The site on this LytTR family transcriptional regulator from Bombilactobacillus apium poses a mixed chemical problem. Hydrophobic side chains from helices, strands and loops lie among charged and polar groups, so a binder has to cover the greasy surface while giving any polar group it buries a substitute for water.

Target sequence: MAMTQFLFFETDNRQVQAHTQHEIYQTRLHLYELEQLLPRSFMCISKSTILNLNAIYGIEYTVSSTRITFQETAKQVYVSRKYYQQLRQYLTGGSSL

Starting antibody Fv: VH: QVQLVQSGAEVKKPGSSVKVSCKASGGNVRFLIISWVRQAPGQGLEWMGWINLEAGATNYAQKFQGRVIITADESSNTAYMELNSLKSEDTAVYYCAKLNPLIVSGGNLEIIFLFTIWGQGTMVTVSS VL: DIVLTQTPLSLPVSLGDQASISCRSSQSLLLSKGKNSLHWYLQKPGQSPKLLIYKVSSRASGVPDRFSGSGSGTDFTLKISRVEAEDLGVYFCSQQVNIFTATFGAGTKLELK

The two are predicted to dock like this:
């Protein structure tokens, strides 16, 4: 199974869950350990979430938040204010990914 | 699917160095965590260190800290392990192994990570 | 620094025998994030190790049901209900409490009498 099939990783009550369009997988890894495993196309977007940048389908802006949507699912994640600048640099032509 | 092919056997003198290569090919070779493990004749397996081929991050076992250097060439999907100041007790088969995710089901779906793909091994003989 | 101690180091058998191999961990594997991350590998003569059992008792793909694993905490056992010629080789227990680092027992050589 390729790790690129995952849309995002999210911590809930000290457990990390890996999400695809239709499934949820549990893992014993912390987010910082996953950062060592995951390709450069994965980026932290909050203290609790690592996003697959290649999986972004839509970005919805509100006054105080940014919501990421994915193809073929109602799943969604939110970008915290502290991480938004890093994501924006990638989306507007950052060269490293 | 992914295969690990290692460089050939080597005979070395005490005090010299050896550098063993491990090339990943076939299948999806992205996000390679490669560990190096050795096995002295008639002995068990001993972990030496790991590298993330994409990020270049490394970690070494305490026993080998200062003597082992693990490097990678991401463009060729190749990891290298260099062991310096060789002694006769470094005579061993040196393996590379890839960390892989496995999906397991027992009510809830879970991802676990195991070393399921191993290179063929490289015999390094250190003799005077 | 988790040490795995295997017994016996050599296990001579006749084909058809039941075989039992023990692995003892210096630290309880129940109290760590890698709960139940005790695995078994088989190294056949001239080959690299191959995964046999993961998470104490789960068989890897293609492993016959004559292989079974059990145990918890510090004491773990691998059993072969009826040994066949293809089962000969060295069995290693392994722990991956830290998933990036595997440590191994010294091995148990399963060999013909």
């Amino acid at each position: 199974m390729a790790m690129t099939q995952f849309l995002f990783f999210e911590t809930d009550n000290r457990q990390v869950q890996a999400h695809t369009q239709h499934e949820i997988y549990q893992t014993r890894l912390h987010l910082y350990e996953l950062e060592q495993l995951l390709p450069r196309s994965f980026m932290c977007i909050s203290k609790s979430t690592i996003l697959n940048l290649n999986a972004i389908y839509g970005i919805e802006y509100t006054v105080s938040s940014t919501r990421i949507t994915f193809q073929e699912t109602a799943k969604q994640v939110y970008v915290s204010r502290k991480y938004y600048q890093q994501l924006r640099q990638y989306l507007t032509g950052g060269s490293s990914l | 699917q992914v295969q690990l092919v290692q460089s050939g056997a080597e005979v070395k003198k005490p005090g010299s160095s050896v550098k063993v290569s491990c090339k990943a090919s076939g299948g999806n070779v992205r996000f390679l965590i490669i560990s190096w493990v050795r096995q002295a004749p008639g002995q068990g397996l001993e972990w030496m260190g790991w590298i993330n081929l994409e990020a270049g991050a490394t970690n070494y076992a305490q026993k080998f800290q200062g003597r082992v250097i693990i490097t990678a060439d991401e463009s060729s999907n190749t990891a290298y392990m260099e062991l310096n100041s060789l002694k006769s007790e470094d005579t061993a088969v040196y393996y590379c192994a890839k960390l892989n995710p496995l999906i397991v089901s027992g009510g809830n779906l879970e991802i676990i990570f195991l070393f399921t793909i191993w290179g063929q091994g490289t015999m390094v003989t250190v003799s005077s | 620094d988790i040490v795995l101690t295997q017994t016996p180091l050599s296990l001579p058998v006749s084909l058809g025998d039941q075989a039992s191999i023990s692995c003892r961990s210096s630290q309880s594997l129940l109290l760590s994030k890698g709960k139940n991350s005790l695995h078994w590998y088989l190294q056949k003569p001239g080959q690299s190790p191959k995964l046999l059992i993961y998470k104490v008792s789960s068989r890897a793909s293609g492993v016959p049901d004559r292989f079974s694993g059990s145990g918890s905490g510090t004491d773990f056992t691998l059993k072969i209900s009826r040994v066949e010629a293809e089962d000969l080789g060295v069995y290693f227990c392994s722990q991956q409490v830290n998933i990036f680092t595997a440590t191994f027992g010294a091995g148990t050589k399963l060999e013909l009498k």

Nothing here was measured experimentally; structures and binding outcomes alike were computed. Numbering runs sequentially along each chain. Binder residues carry a VH or VL label, and unlabelled residues belong to the target.

In the starting model, CDR-H3 lay across M3, Y25, L29 and L37 and paired with the backbone of Q26. CDR-H2 met Q36, P39 and R40, while CDR-L3 touched residues from R28 to L37.

## Trial 1: VH N52R and VH E54Y

Per the model, VH N52R with VH E54Y probably impaired recognition of the target. VH N52 had hydrogen-bonded to the Q36 backbone, and VH E54 had held R40 through hydrogen bonds and a salt bridge. The variant could not be placed reliably, so its contacts were unknown. Lost charge pairing and added bulk in CDR-H2 were both plausible causes.

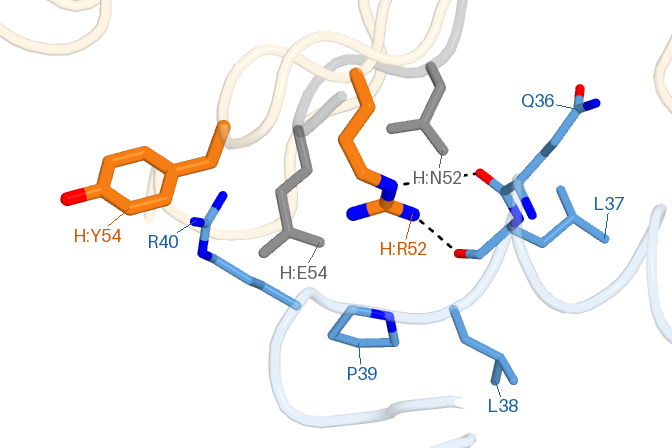
VH N52R and VH E54Y near target Q36 through R40, with old side chains in gray, new ones in orange and target residues in blue. Here and below, any dashes link polar atoms that lie close in one sampled model; the description keeps to bonds found in a majority of the models.

## Trial 2: VH L109F and VH F113G

Against the target, VH L109F with VH F113G made for an essentially unchanged binder in the prediction, and neither was kept. VH L109 had rested on E23 and Y25. In a shifted pose, the phenylalanine reached F6, F9, A18, Y25 and T27, while the glycine gave up the packing of VH F113 on M3, L29 and L37. A gain at one position may have cancelled a loss at the other.

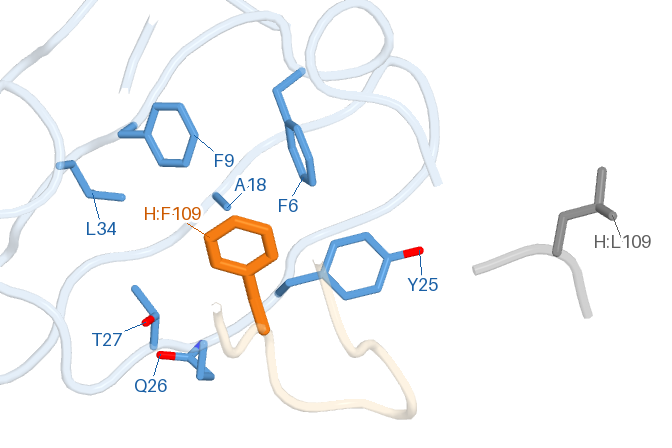
VH L109F among target F6, F9, A18, Y25 and T27, with the old binder laid onto the new pose.

## Trial 3: VH G107S

As for VH G107S, the binder ended up with about the same predicted binding as before. Neither glycine nor serine made a lasting target contact from this CDR-H3 position. VH F31 lost its packing on P39 at no evident cost, and the starting design remained the running best.

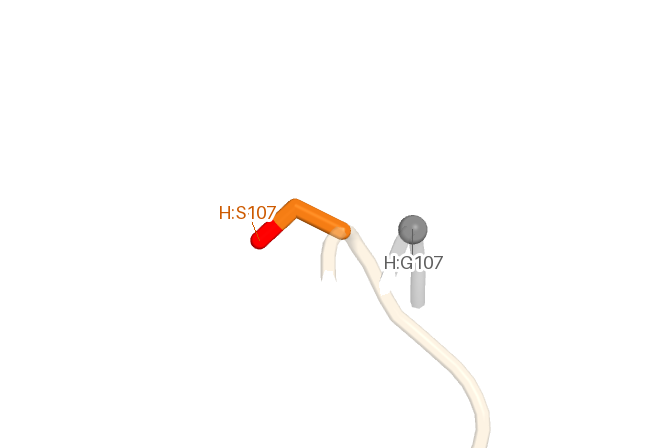
VH G107S, with no target residue close enough to be drawn.

## Trial 4: VH E54D and VL N98S

The binder bearing VH E54D and VL N98S was predicted to engage the target more tightly than the running best did. The shorter acid kept the packing on P39 and the backbone hydrogen bonds with R40, though not the salt bridge in this model. The pose shifted, adding hydrogen bonds from VH N52 to the L38 backbone and from VH N59 to Q36, while some CDR-H3 packing on F6 and Y25 was lost.

Aspartate may have let CDR-H2 settle closer. VL position 98 had no persistent contact before or after, but its contribution could not be separated. Both changes were carried forward.

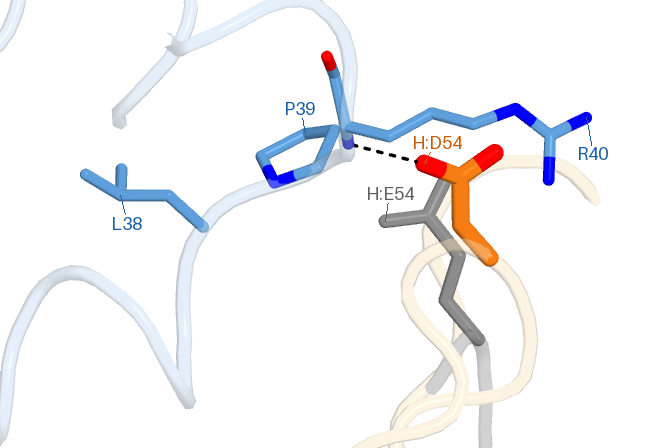
VH E54D beside target L38, P39 and R40.

## Trial 5: VL V97L

Per the model, VL V97L probably left recognition of the target intact. The valine in CDR-L3 had hydrogen-bonded to R28 through its backbone, whereas the leucine held no stable contact. That bond apparently counted for little, and the change was not retained.

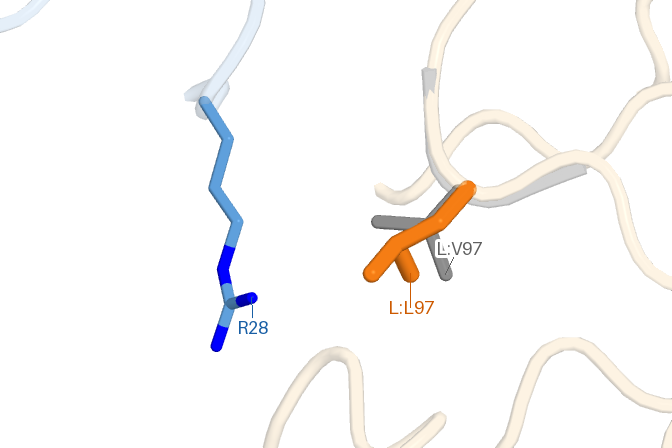
VL V97L near target R28.

## Trial 6: VH N52Y and VH I103L

VH N52Y with VH I103L made for a far worse predicted binder. VH N52 had hydrogen-bonded to the backbone of Q36, L37 and L38, and VH I103 had packed against A2 and M3. No trustworthy pose emerged for the variant. A tyrosine ring probably fitted poorly where a compact amide had met the backbone, although the differently branched leucine may also have mattered.

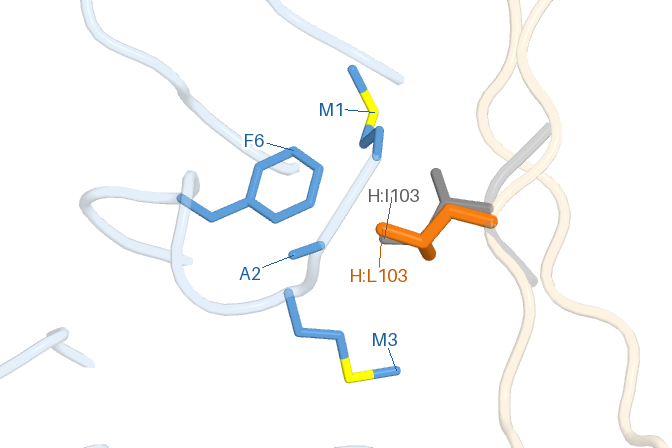
VH I103L beside target M1, A2, M3 and F6.

## Trial 7: VH L109H and VL L31G

With VH L109H and VL L31G, the binder ended up binding far worse in the model. In the running best, VH L109 lay against F6 and T27, and VL L31 against R28. The variant's placement was uncertain. Histidine brought polar nitrogens to a largely hydrophobic patch and glycine removed a packing side chain, so either could have been responsible.

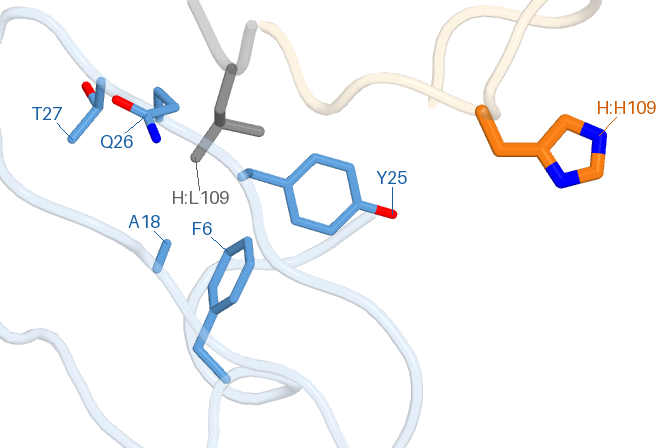
VH L109H near target F6, A18, Y25, Q26 and T27, with the variant laid onto the earlier design's pose.

## Trial 8: VH A55E and VH E110D

The binder bearing VH A55E and VH E110D was predicted to engage the target far less tightly than the running best did. VH A55 had only grazed L38 and R40, while VH E110 had formed a salt bridge with R28. Without a dependable new pose, the reasons were guesses: glutamate may have crowded CDR-H2, or the shorter aspartate may have failed to reach R28.

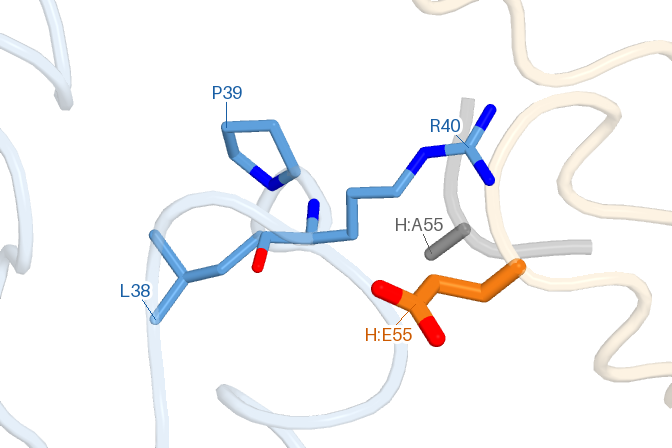
VH A55E near target L38, P39 and R40.

## Trial 9: VH L109F and VH F113Y

Per the model, VH L109F with VH F113Y probably impaired recognition. The new phenylalanine kept the backbone pairing with Q26 but lay along Y25, Q26 and T27, losing the leucine's F6 contact and hydrogen bond to T27. VH Y113 packed on L37 as its predecessor had. The cost may have come from putting a hydroxyl beside that leucine, or from where VH F109 settled.

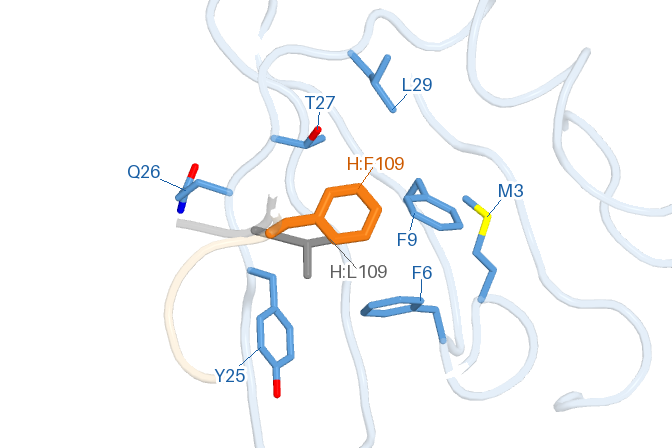
VH L109F with target F6, F9, Y25, Q26 and T27.

## Trial 10: VH A55L

Against the target, VH A55L made for a far worse binder in the prediction. The alanine had just brushed L38 and R40, and the leucine variant found no convincing pose. As this was the only change, the slight contact probably marked a tight space with no room for a larger side chain.

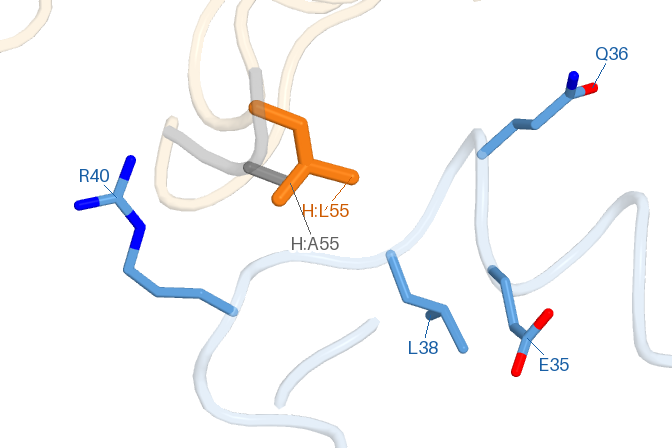
VH A55L near target E35, Q36, L38 and R40.

## Trial 11: VH L109F and VL I99P

As for VH L109F with VL I99P, the binder ended up with better predicted binding. The phenylalanine preserved the leucine's contacts with F6, Q26 and T27 and added F9, A18 and L29, a hydrophobic cluster well suited to an aromatic ring. In CDR-L3, the proline stayed on L37 and traded E33 for L29, and neighbouring VL F100 gained packing on L37.

Fuller hydrophobic coverage was a likely explanation, perhaps helped by a stiffer CDR-L3. Since VH L109F had fared differently with other partners, the credit belonged to the pair, and both were carried forward.

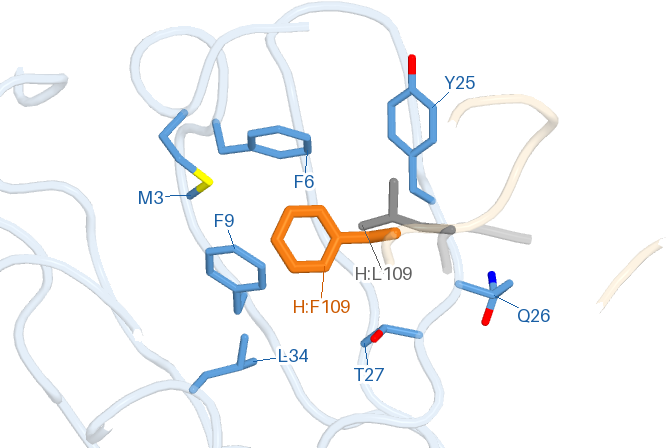
VH L109F among target M3, F6, F9, Y25, T27 and L34.

## Trial 12: VH N52F and VH A55L

The binder bearing VH N52F and VH A55L was expected to engage the target far less tightly than the running best did. VH N52 had bonded to the Q36 backbone, which a phenylalanine side chain cannot do, and VH A55 had skimmed E35, Q36 and L38. The variant's pose was unresolved. Because VH A55L had been very damaging alone, this said little about VH N52F itself.

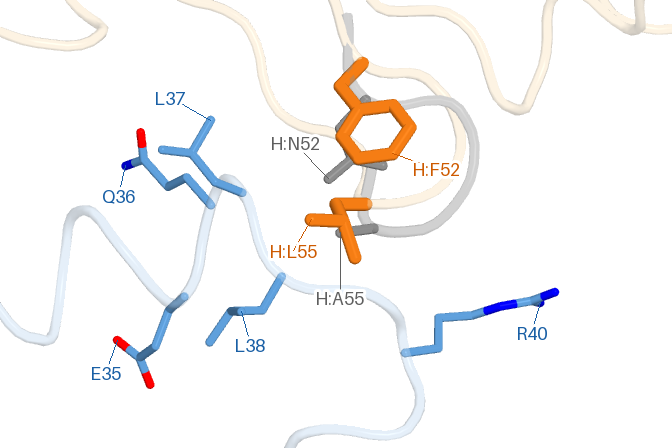
VH A55L and VH N52F beside target E35, Q36, L37, L38 and R40.

## Trial 13: VH F109Y

Per the model, VH F109Y probably impaired recognition of the target. The phenylalanine had nestled among F6, F9, A18, T27 and L29. In a shifted pose, the tyrosine packed only on Y25, and the backbone hydrogen bonds to Q26 and T27 disappeared. Burying a hydroxyl without a partner is costly, which likely kept the ring out of the cluster.

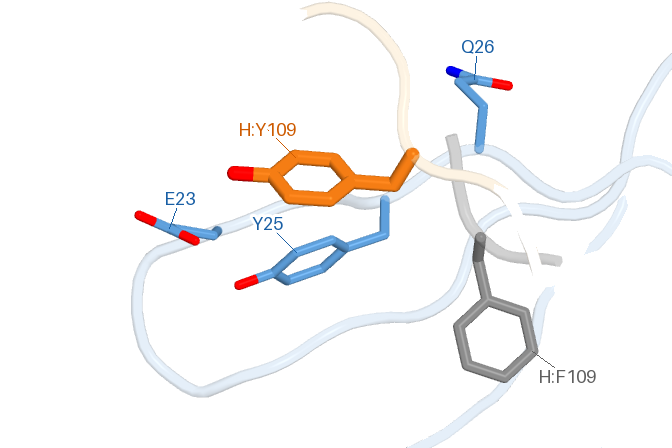
VH F109Y near target E23, Y25 and Q26, with the old binder laid onto the new pose.

## Trial 14: VH I103F and VH G107L

VH I103F with VH G107L made for a worse predicted binder. VH F103 retained M3 and F6 but lost M1, and VH L107 lacked the backbone pairing with Q26 that the glycine had by then acquired. VH F109 also slipped away from F9 and A18 toward Y25. Extra bulk at either position may have disturbed the seating of CDR-H3.

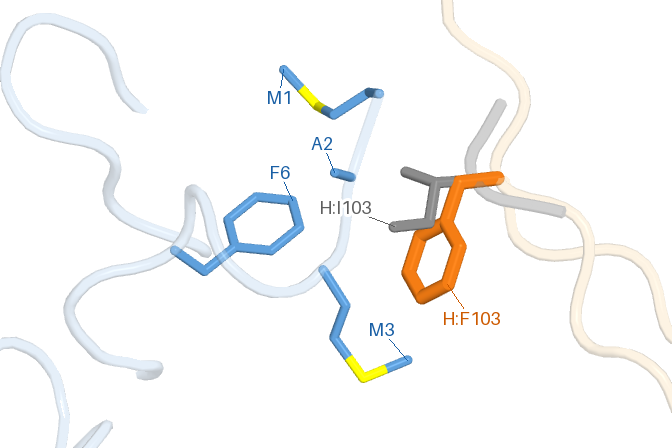
VH I103F beside target M1, A2, M3 and F6.

## Trial 15: VH D54L

With VH D54L, the binder ended up binding far worse in the model. In the running best, the aspartate did form a salt bridge with R40, alongside backbone hydrogen bonds. Leucine kept the P39 packing and a backbone link to R40 but lost the charge pairing, and VH F31 came off L38 and P39. This suggested that packing could not replace the carboxylate's polar interactions.

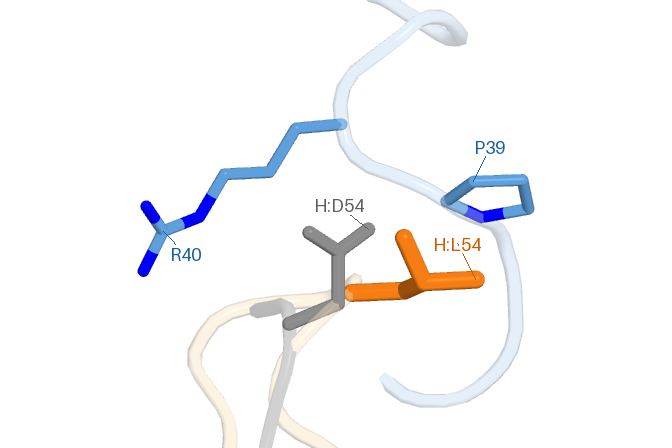
VH D54L beside target P39 and R40.

## Trial 16: VH N108Y

The binder bearing VH N108Y was predicted to engage the target more tightly than the running best did. The asparagine had hardly reached Y25 and Q26, whereas the tyrosine packed against Q26. VH F31 and VH P101 also gained contact with M3, and VH S105 with Y25. The broad ring may have steadied CDR-H3 along the strand, and the change was kept.

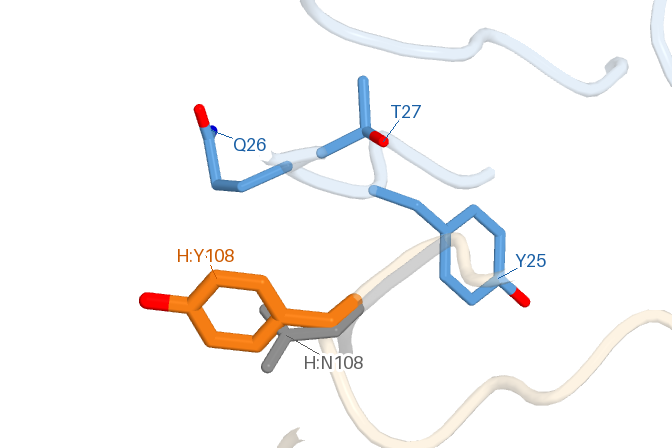
VH N108Y beside target Y25, Q26 and T27.

## The overall best and what the target wants

The best design came from trial 16 and combined VH E54D, VH N108Y, VH L109F, VL N98S and VL I99P. It was predicted to bind far better than the start, with a confidently modelled interface.

Final design: VH: QVQLVQSGAEVKKPGSSVKVSCKASGGNVRFLIISWVRQAPGQGLEWMGWINLDAGATNYAQKFQGRVIITADESSNTAYMELNSLKSEDTAVYYCAKLNPLIVSGGYFEIIFLFTIWGQGTMVTVSS VL: DIVLTQTPLSLPVSLGDQASISCRSSQSLLLSKGKNSLHWYLQKPGQSPKLLIYKVSSRASGVPDRFSGSGSGTDFTLKISRVEAEDLGVYFCSQQVSPFTATFGAGTKLELK

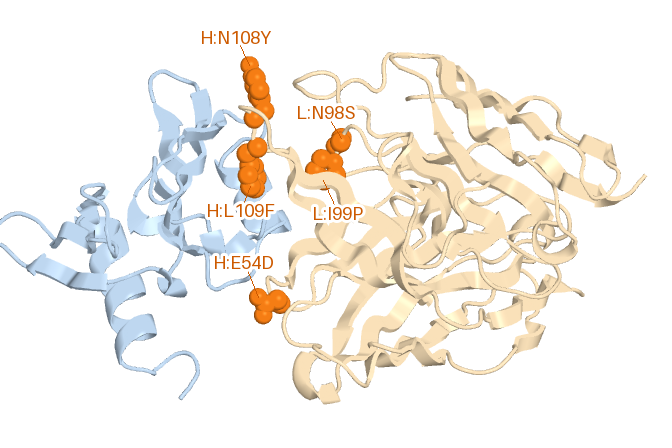
The whole final complex, with the target in pale blue, the binder in pale orange and side chains that differ from the start as orange spheres.

The predictions favored a hydrophobic centre: VH F109 among F6, F9, A18 and L29, together with VL P99 on L29 and L37. VH I111, VH F113 and VL F100 also covered L37, and VH I103 covered M1, M3 and F6. Alongside, CDR-H3 paired with the Q26 backbone, and tyrosine suited VH position 108. At the polar end, they favored a compact CDR-H2, with the VH N52 amide facing the target backbone, an acid at VH position 54 beside R40, and a small alanine at VH position 55.

The clearest things to avoid, each tested alone, were a hydroxyl on the VH F109 ring, a hydrophobic replacement for VH D54 and added bulk at VH A55. Large residues at VH position 52 also fared poorly in the predictions, though only ever in combination with other changes.